The starting design was a 119-residue nanobody aimed at a Stenotrophomonas ginsengisoli protein annotated as Integron, possibly just one domain of it. It sat across the target's C-terminal stretch and the neighbouring strands. All structures and binding effects here were predicted by computation, and none was measured.

Target sequence: MTCALTLLAACSSPAAAAPEAQPVWVGEQPDLDACGGLGQISGNGPQAVHAGPGNQHAVIARLQPGTPAWLCDSAGDGQWIGIVHADDPDQDCGVSVAVPTHQPYRGPCRSGWVRATAVQLLAG

Starting nanobody: QVQLVESGGGLVQAGGSLRLSCTASGRTDSIQAMAWFRQAPGKEREFLATVYWETGNTYYMDSVKGRFTISRDKGKNTVYLQMDSLKPEDTAVYYCTALEVTGIFRSYWGQGTQVTVSS

In silico complex, binder last:
Amino acid sequence: MTCALTLLAACSSPAAAAPEAQPVWVGEQPDLDACGGLGQISGNGPQAVHAGPGNQHAVIARLQPGTPAWLCDSAGDGQWIGIVHADDPDQDCGVSVAVPTHQPYRGPCRSGWVRATAVQLLAG
Amino acid sequence: QVQLVESGGGLVQAGGSLRLSCTASGRTDSIQAMAWFRQAPGKEREFLATVYWETGNTYYMDSVKGRFTISRDKGKNTVYLQMDSLKPEDTAVYYCTALEVTGIFRSYWGQGTQVTVSS
Repeated sequence: MTCALTLLAACSSPAAAAPEAQPVWVGEQPDLDACGGLGQISGNGPQAVHAGPGNQHAVIARLQPGTPAWLCDSAGDGQWIGIVHADDPDQDCGVSVAVPTHQPYRGPCRSGWVRATAVQLLAG
Repeated sequence: QVQLVESGGGLVQAGGSLRLSCTASGRTDSIQAMAWFRQAPGKEREFLATVYWETGNTYYMDSVKGRFTISRDKGKNTVYLQMDSLKPEDTAVYYCTALEVTGIFRSYWGQGTQVTVSS
């Protein structure tokens, strides 16, 4: 009579999990545009967009130099920029207007994180 | 809060030159870049050039590269746009902009200055 300890066969160590995605936040200033900056992807080739602000986050897209992006969020002491971007240049992403609250981006466009060095600032 | 005031617009003949200035005032210590845009009647705003405030590094749209030069004087909180070889197609209201970065992005815009290039 013996088996009370065998229920511990599920002694799983947590696997090293991929870091959780971190959404790009918009609308910090309720009377201003949801994303307050404009930029353009720069560099000598496609630039990685990450699911969160850091190299440990999965790459979720690659953007060609020259691709426009709205600049919405910042992390890592300014080393990472949260952007909104669209495949269709005529797509309204809903970030050139105010939104009611500081909130994760939920509009029709894509969002993610790029290194600050991957973005040429165009101002606004 | 940042205020931007443009000056230097006017009427100029094609082939001529004009220098625009834009002076920033207020809380300017977090401005990372300043830029020029223009808007011709019935058209959307067009980005022209950016200067990074700390380094002085510049970036130009191909449409103005070689004819326009953006520069800044940090001591005067002023950005300039030198416009050479002007064409009637350069007729527009020219806007100065500034990008503040403090953890979020905030853009400021001047009221604009008219440039008219006669043929």

Numbering is sequential along each chain rather than by an antibody scheme. The nanobody's CDR2 residues Thr50, Tyr52 and Tyr59 lay along target Gln120 to Leu122, with Ala33 of CDR1 against Leu121. Framework residues Phe47, Phe37 and Trp109 covered target Leu122 and Gly124. In CDR3, Leu99 met target Leu121 and Ala123, Phe105 rested on Gly36, Leu71, Cys72, Asp73 and Ile81, and Ser107 hydrogen-bonded to the Gly36 backbone. Each mutant carried one substitution in the nanobody and was compared with the parent sequence, meaning the best design up to that point.

Phe105His, in CDR3, was predicted to weaken binding greatly. Phenylalanine had covered the largely nonpolar patch around target Leu71 and Ile81, whereas the mutant had no reliable placement. Histidine keeps a flat ring but is smaller and more polar, probably a poor match for that surface.

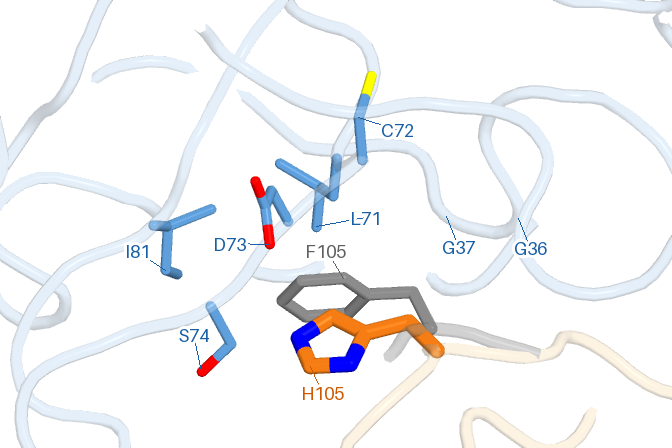
Phe105His overlaid on the parent's pose near target Leu71, Cys72, Asp73 and Ile81, with the old side chain gray, the new one orange and target residues blue. Dashes in these pictures mark polar contacts in a single prediction; a bond that most other predictions lack is treated as absent in the text.

Phe105Glu also gave a large predicted loss, again without a dependable pose. A carboxylate here would have to shed water against hydrophobic side chains and sit near target Asp73, both likely penalties.

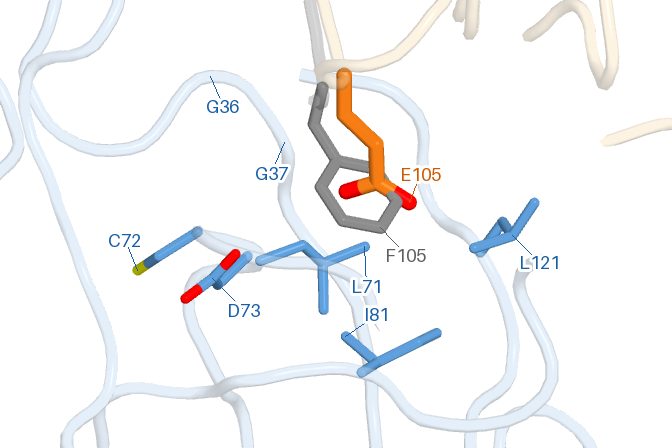
Phe105Glu overlaid on the parent's pose beside target Leu71, Asp73 and Ile81.

With Tyr52Ser in CDR2, the modelled interaction got weaker. Tyrosine had leaned on target Gln120 and Leu121, hydrogen-bonding to the former and to the backbone of the latter. Serine made no lasting contact, and the nanobody's Tyr59 also came off target Leu122. A hydroxyl apparently needed the ring's reach and surface to be useful here.

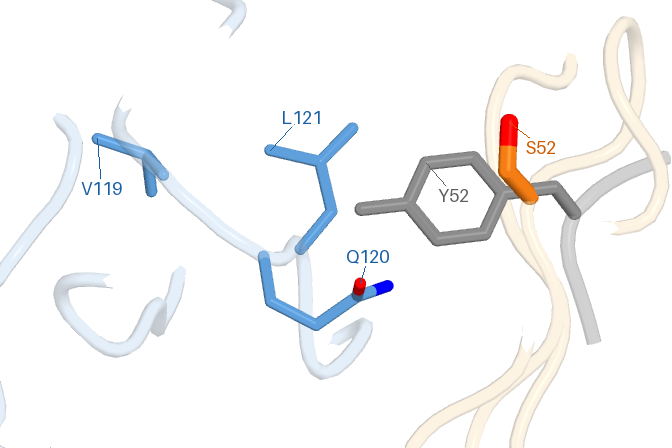
Tyr52Ser beside target Val119, Gln120 and Leu121.

Phe105Trp was predicted to strengthen binding, and became the parent sequence. Tryptophan kept the packing against target Leu71, Cys72, Asp73 and Ile81, reached Leu121 as well, and hydrogen-bonded to the Asp73 backbone. Its main chain bonded to those of target Gly36 and Cys72, while the nanobody's Gly103 paired with the backbone of target Ser74. The larger indole plausibly filled the patch better, and it offers an NH donor that phenylalanine lacks.

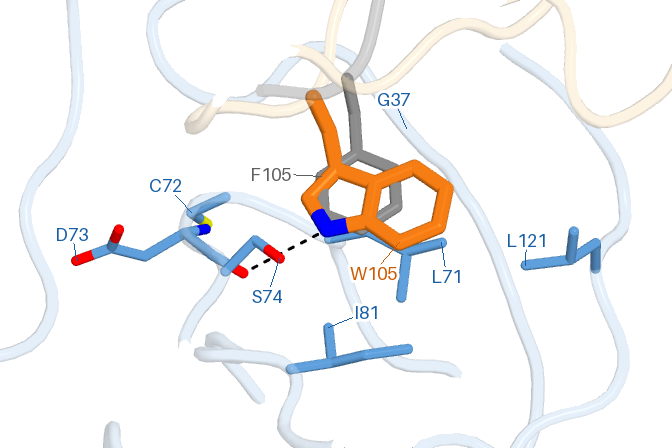
Phe105Trp among target Leu71, Cys72, Asp73, Ile81 and Leu121.

Leu99Lys, also in CDR3, made the nanobody much less likely to bind, by the model. Leucine had nestled against target Leu121 and Ala123, and no trustworthy complex emerged with lysine. Its charge presumably found no partner among those nonpolar groups.

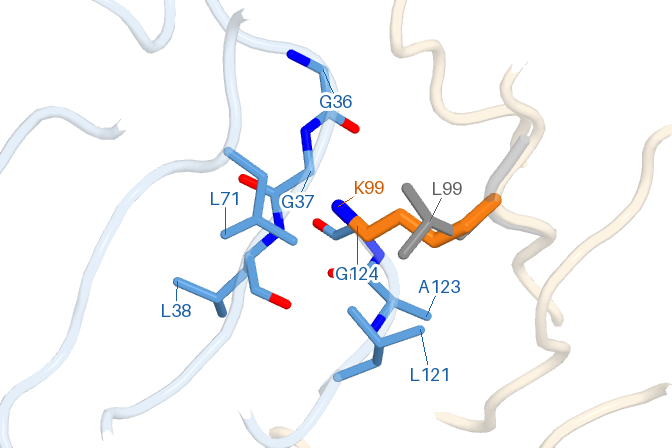
Leu99Lys overlaid on the parent's pose near target Leu71, Leu121 and Ala123.

Leu99Pro was predicted to be very harmful, and left the pose uncertain. Proline cannot reach as far toward target Leu121 and Ala123, and it removes a backbone NH, which may have disturbed the base of CDR3.

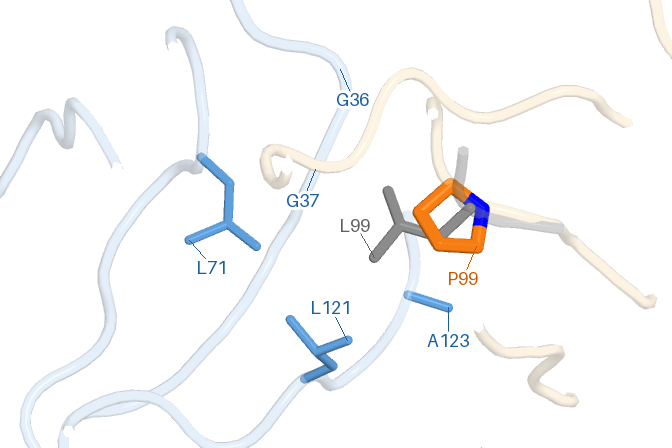
Leu99Pro overlaid on the parent's pose near target Gly36, Leu121 and Ala123.

Leu99Val brought a large predicted loss too, with no settled binding arrangement. Valine is nonpolar but a carbon shorter, so it may have left a gap where leucine met target Leu121 and Ala123.

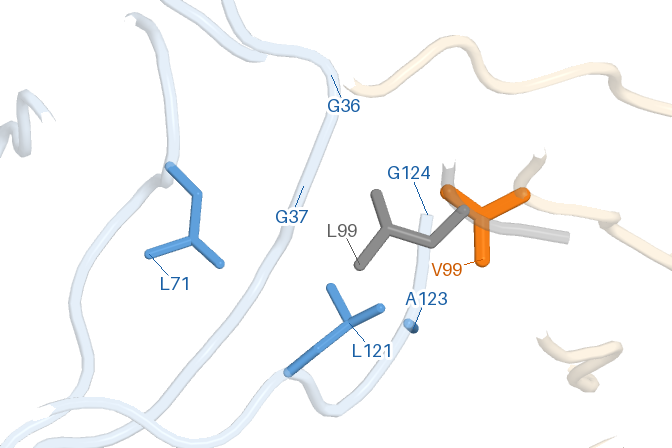
Leu99Val with target Leu71, Leu121 and Ala123.

For Leu99Ile, the modelled interaction was far weaker and the placement unreliable. Isoleucine matches leucine in size and hydrophobicity but branches closer to the backbone. That suggests shape mattered at this position, beyond simply being greasy.

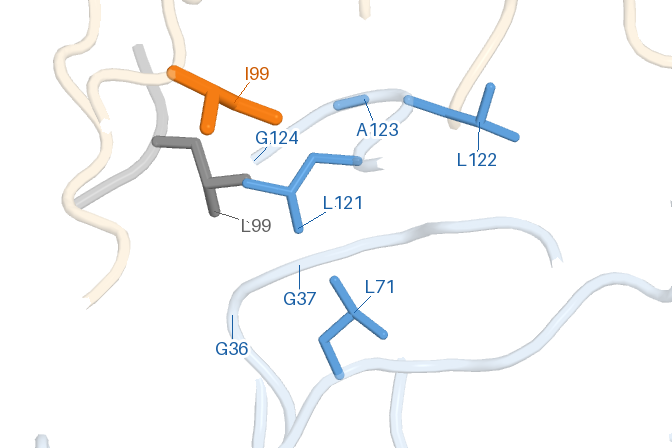
Leu99Ile with target Leu71, Leu121, Leu122 and Ala123.

Tyr59Ile, in CDR2, was predicted to weaken binding sharply. Tyrosine had hydrogen-bonded to target Gln40 while lying against Gln120 and Leu122, and the mutant could not be positioned with confidence. Isoleucine has neither the hydroxyl nor the broad ring, so it probably served neither role.

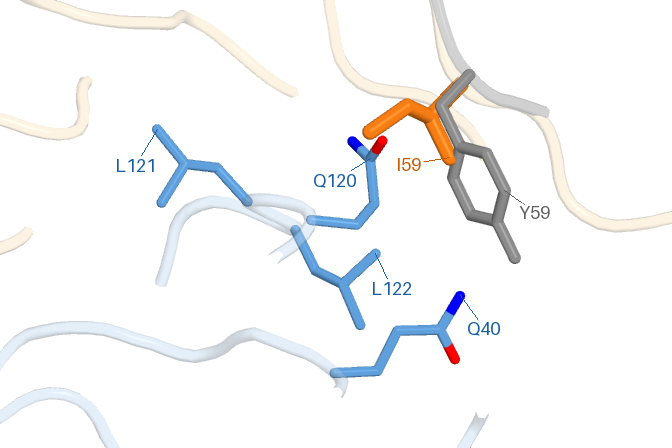
Tyr59Ile overlaid on the parent's pose beside target Gln40, Gln120 and Leu122.

Trp105Ser led to a large predicted loss. Tryptophan had spanned target Leu71, Ile81 and Leu121 and bonded to the Asp73 backbone, while serine gave no credible pose. Together with the histidine and glutamate mutants, this pointed to a need for a big, mostly nonpolar side chain.

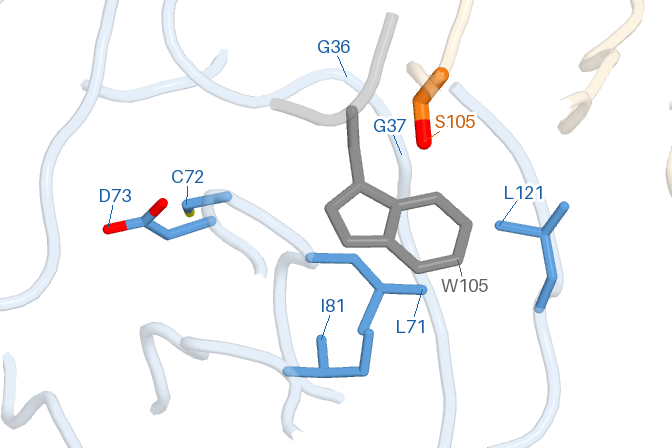
Trp105Ser among target Leu71, Cys72, Asp73, Ile81 and Leu121.

Ile104Val, in CDR3, was predicted to be harmless but no real help, so the parent sequence kept isoleucine. Both side chains rested against target Glu28 in a loop, and isoleucine's extra carbon seemed to add little.

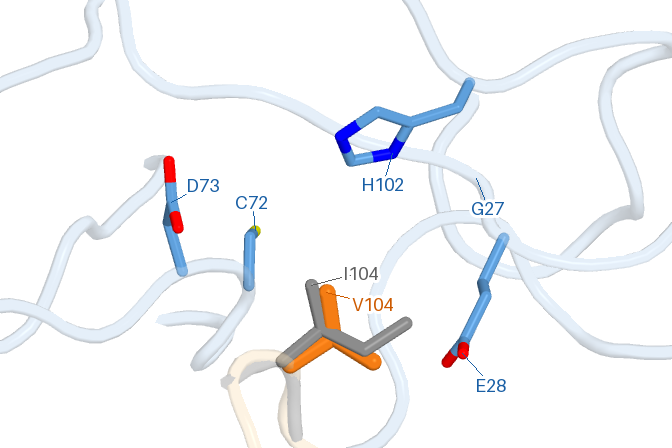
Ile104Val near target Gly27, Glu28 and Asp73.

Thr50Ser, in CDR2, left the nanobody far less likely to bind, by the model. Threonine had hydrogen-bonded to the backbone of target Leu121, and the mutant's pose was doubtful. Since serine keeps the hydroxyl, that contact alone does not explain the result. Threonine's methyl may have helped hold the hydroxyl in position.

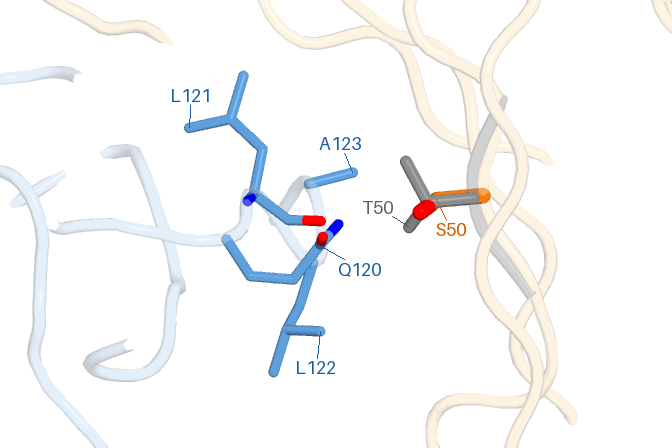
Thr50Ser overlaid on the parent's pose along target Gln120, Leu121 and Leu122.

Leu99Tyr was predicted to be severely harmful, with no convincing complex. The ring was perhaps too bulky for the space by target Leu121 and Ala123. With charged, cyclic, shorter and differently branched replacements also faring badly, the site appeared closely fitted to leucine.

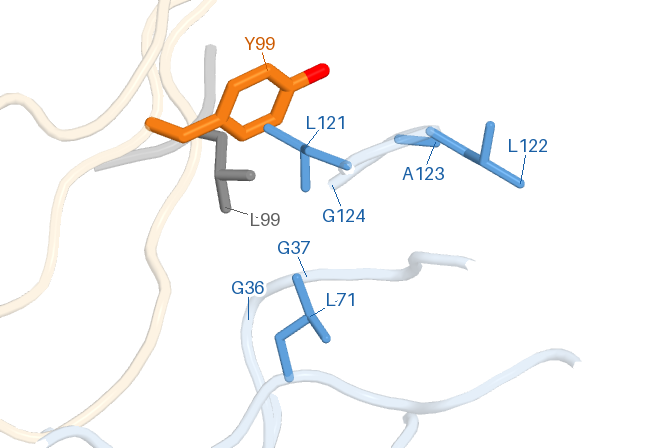
Leu99Tyr with target Leu71, Leu121, Ala123 and Gly124.

Thr97Gly, at the start of CDR3, made the modelled interaction much weaker. Threonine had only grazed target Ala123, so direct contact hardly accounts for the mutant lacking a reliable pose. Glycine's flexibility may have loosened the foot of the loop.

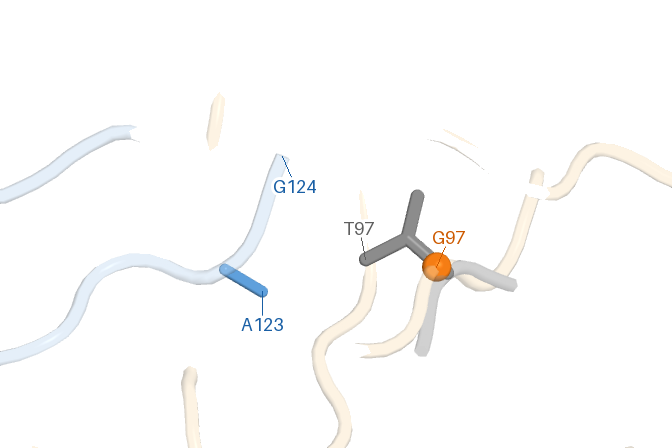
Thr97Gly overlaid on the parent's pose next to target Ala123 and Gly124.

Val101Leu, in CDR3, gave a predicted gain and was carried forward into the parent sequence alongside Trp105. Valine had merely brushed target Ser74, whereas the longer leucine sat against it. Elsewhere, the nanobody's Thr97 gained a hydrogen bond to the backbone of target Ala123, and Trp105 packed against target Gly36. The main-chain bonds from Gly103 to target Ser74 and from Trp105 to target Gly36 and Cys72 disappeared. The loop seemed to resettle, so the benefit may not have come from the Ser74 contact alone.

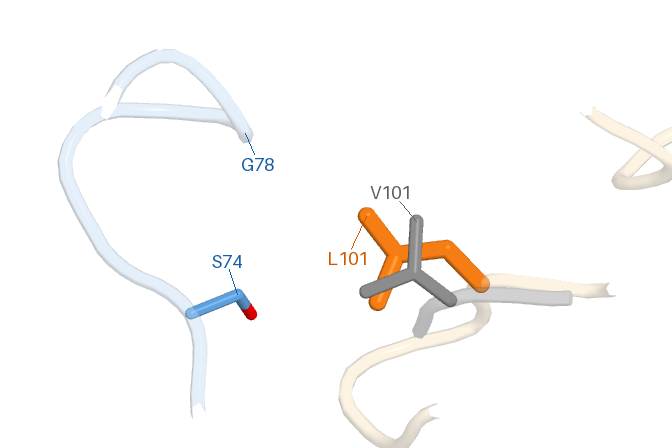
Val101Leu beside target Ser74 and Gly78.

Gly103Val, in the same loop, was predicted to weaken binding. Glycine had been only just in touch with target Glu28 and Ser74, and valine formed a backbone hydrogen bond to Ser74. However, the nanobody's Thr97 lost its bond to target Ala123, Ile104 left target Gln29, and Trp105 left target Gly36. A branched residue probably restricted a turn that glycine had accommodated.

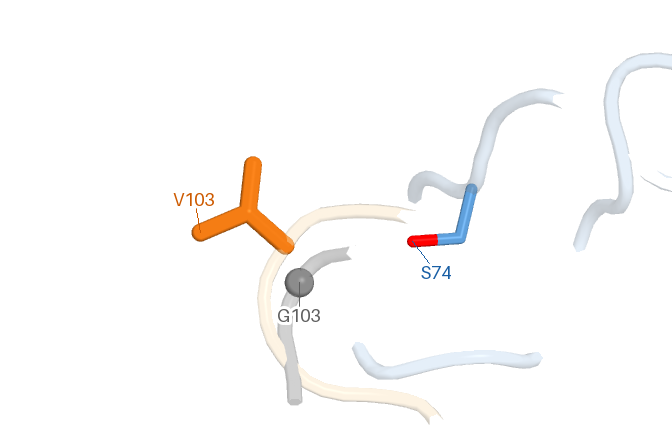
Gly103Val beside target Ser74.

Tyr59Met came out as a predicted loss. Methionine still lay against target Gln120, but the hydrogen bond to Gln40 and the packing on Leu122 were gone. It did less damage than isoleucine, perhaps because its longer, flexible chain could replace part of the ring's surface.

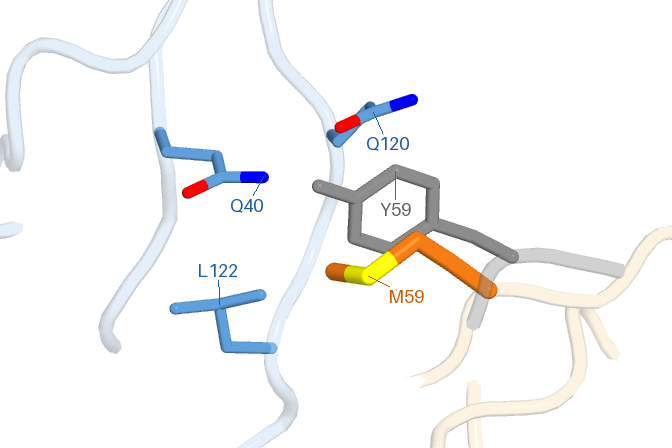
Tyr59Met with target Gln40, Gln120 and Leu122.

The best design overall carried Phe105Trp and Val101Leu. It was predicted to bind far more strongly than the starting nanobody, and its interface was modelled with confidence.

Final nanobody: QVQLVESGGGLVQAGGSLRLSCTASGRTDSIQAMAWFRQAPGKEREFLATVYWETGNTYYMDSVKGRFTISRDKGKNTVYLQMDSLKPEDTAVYYCTALELTGIWRSYWGQGTQVTVSS

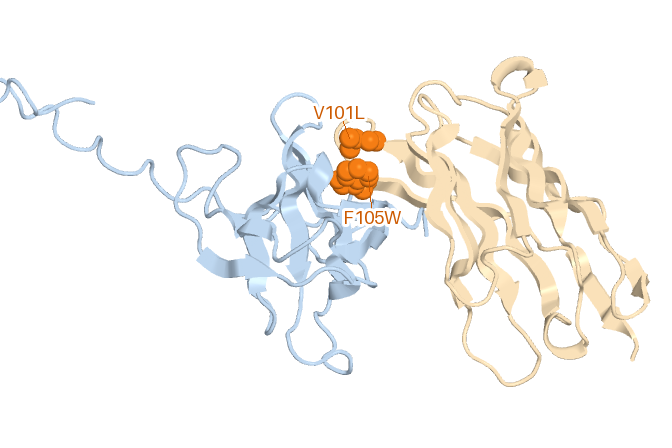
The whole final complex, with the target pale blue, the nanobody pale orange, and the Leu101 and Trp105 side chains as orange spheres.

For this target, the predictions favor a large, mostly nonpolar aromatic at nanobody position 105, with tryptophan the best tried, over target Leu71, Ile81 and Leu121. They favor leucine specifically at 99, against target Leu121 and Ala123. Along the target's C-terminal stretch, they favor tyrosines at 52 and 59, which combine packing with hydrogen bonds, and threonines at 50 and 97, which bond to its backbone. Leucine at 101 and glycine at 103 suited the loop near target Ser74, while 104 accepted isoleucine or valine. The changes to avoid, by the model, are small, polar or charged residues at 105, loss of either tyrosine ring, trimming either threonine, branching at 103, and even conservative replacements at 99.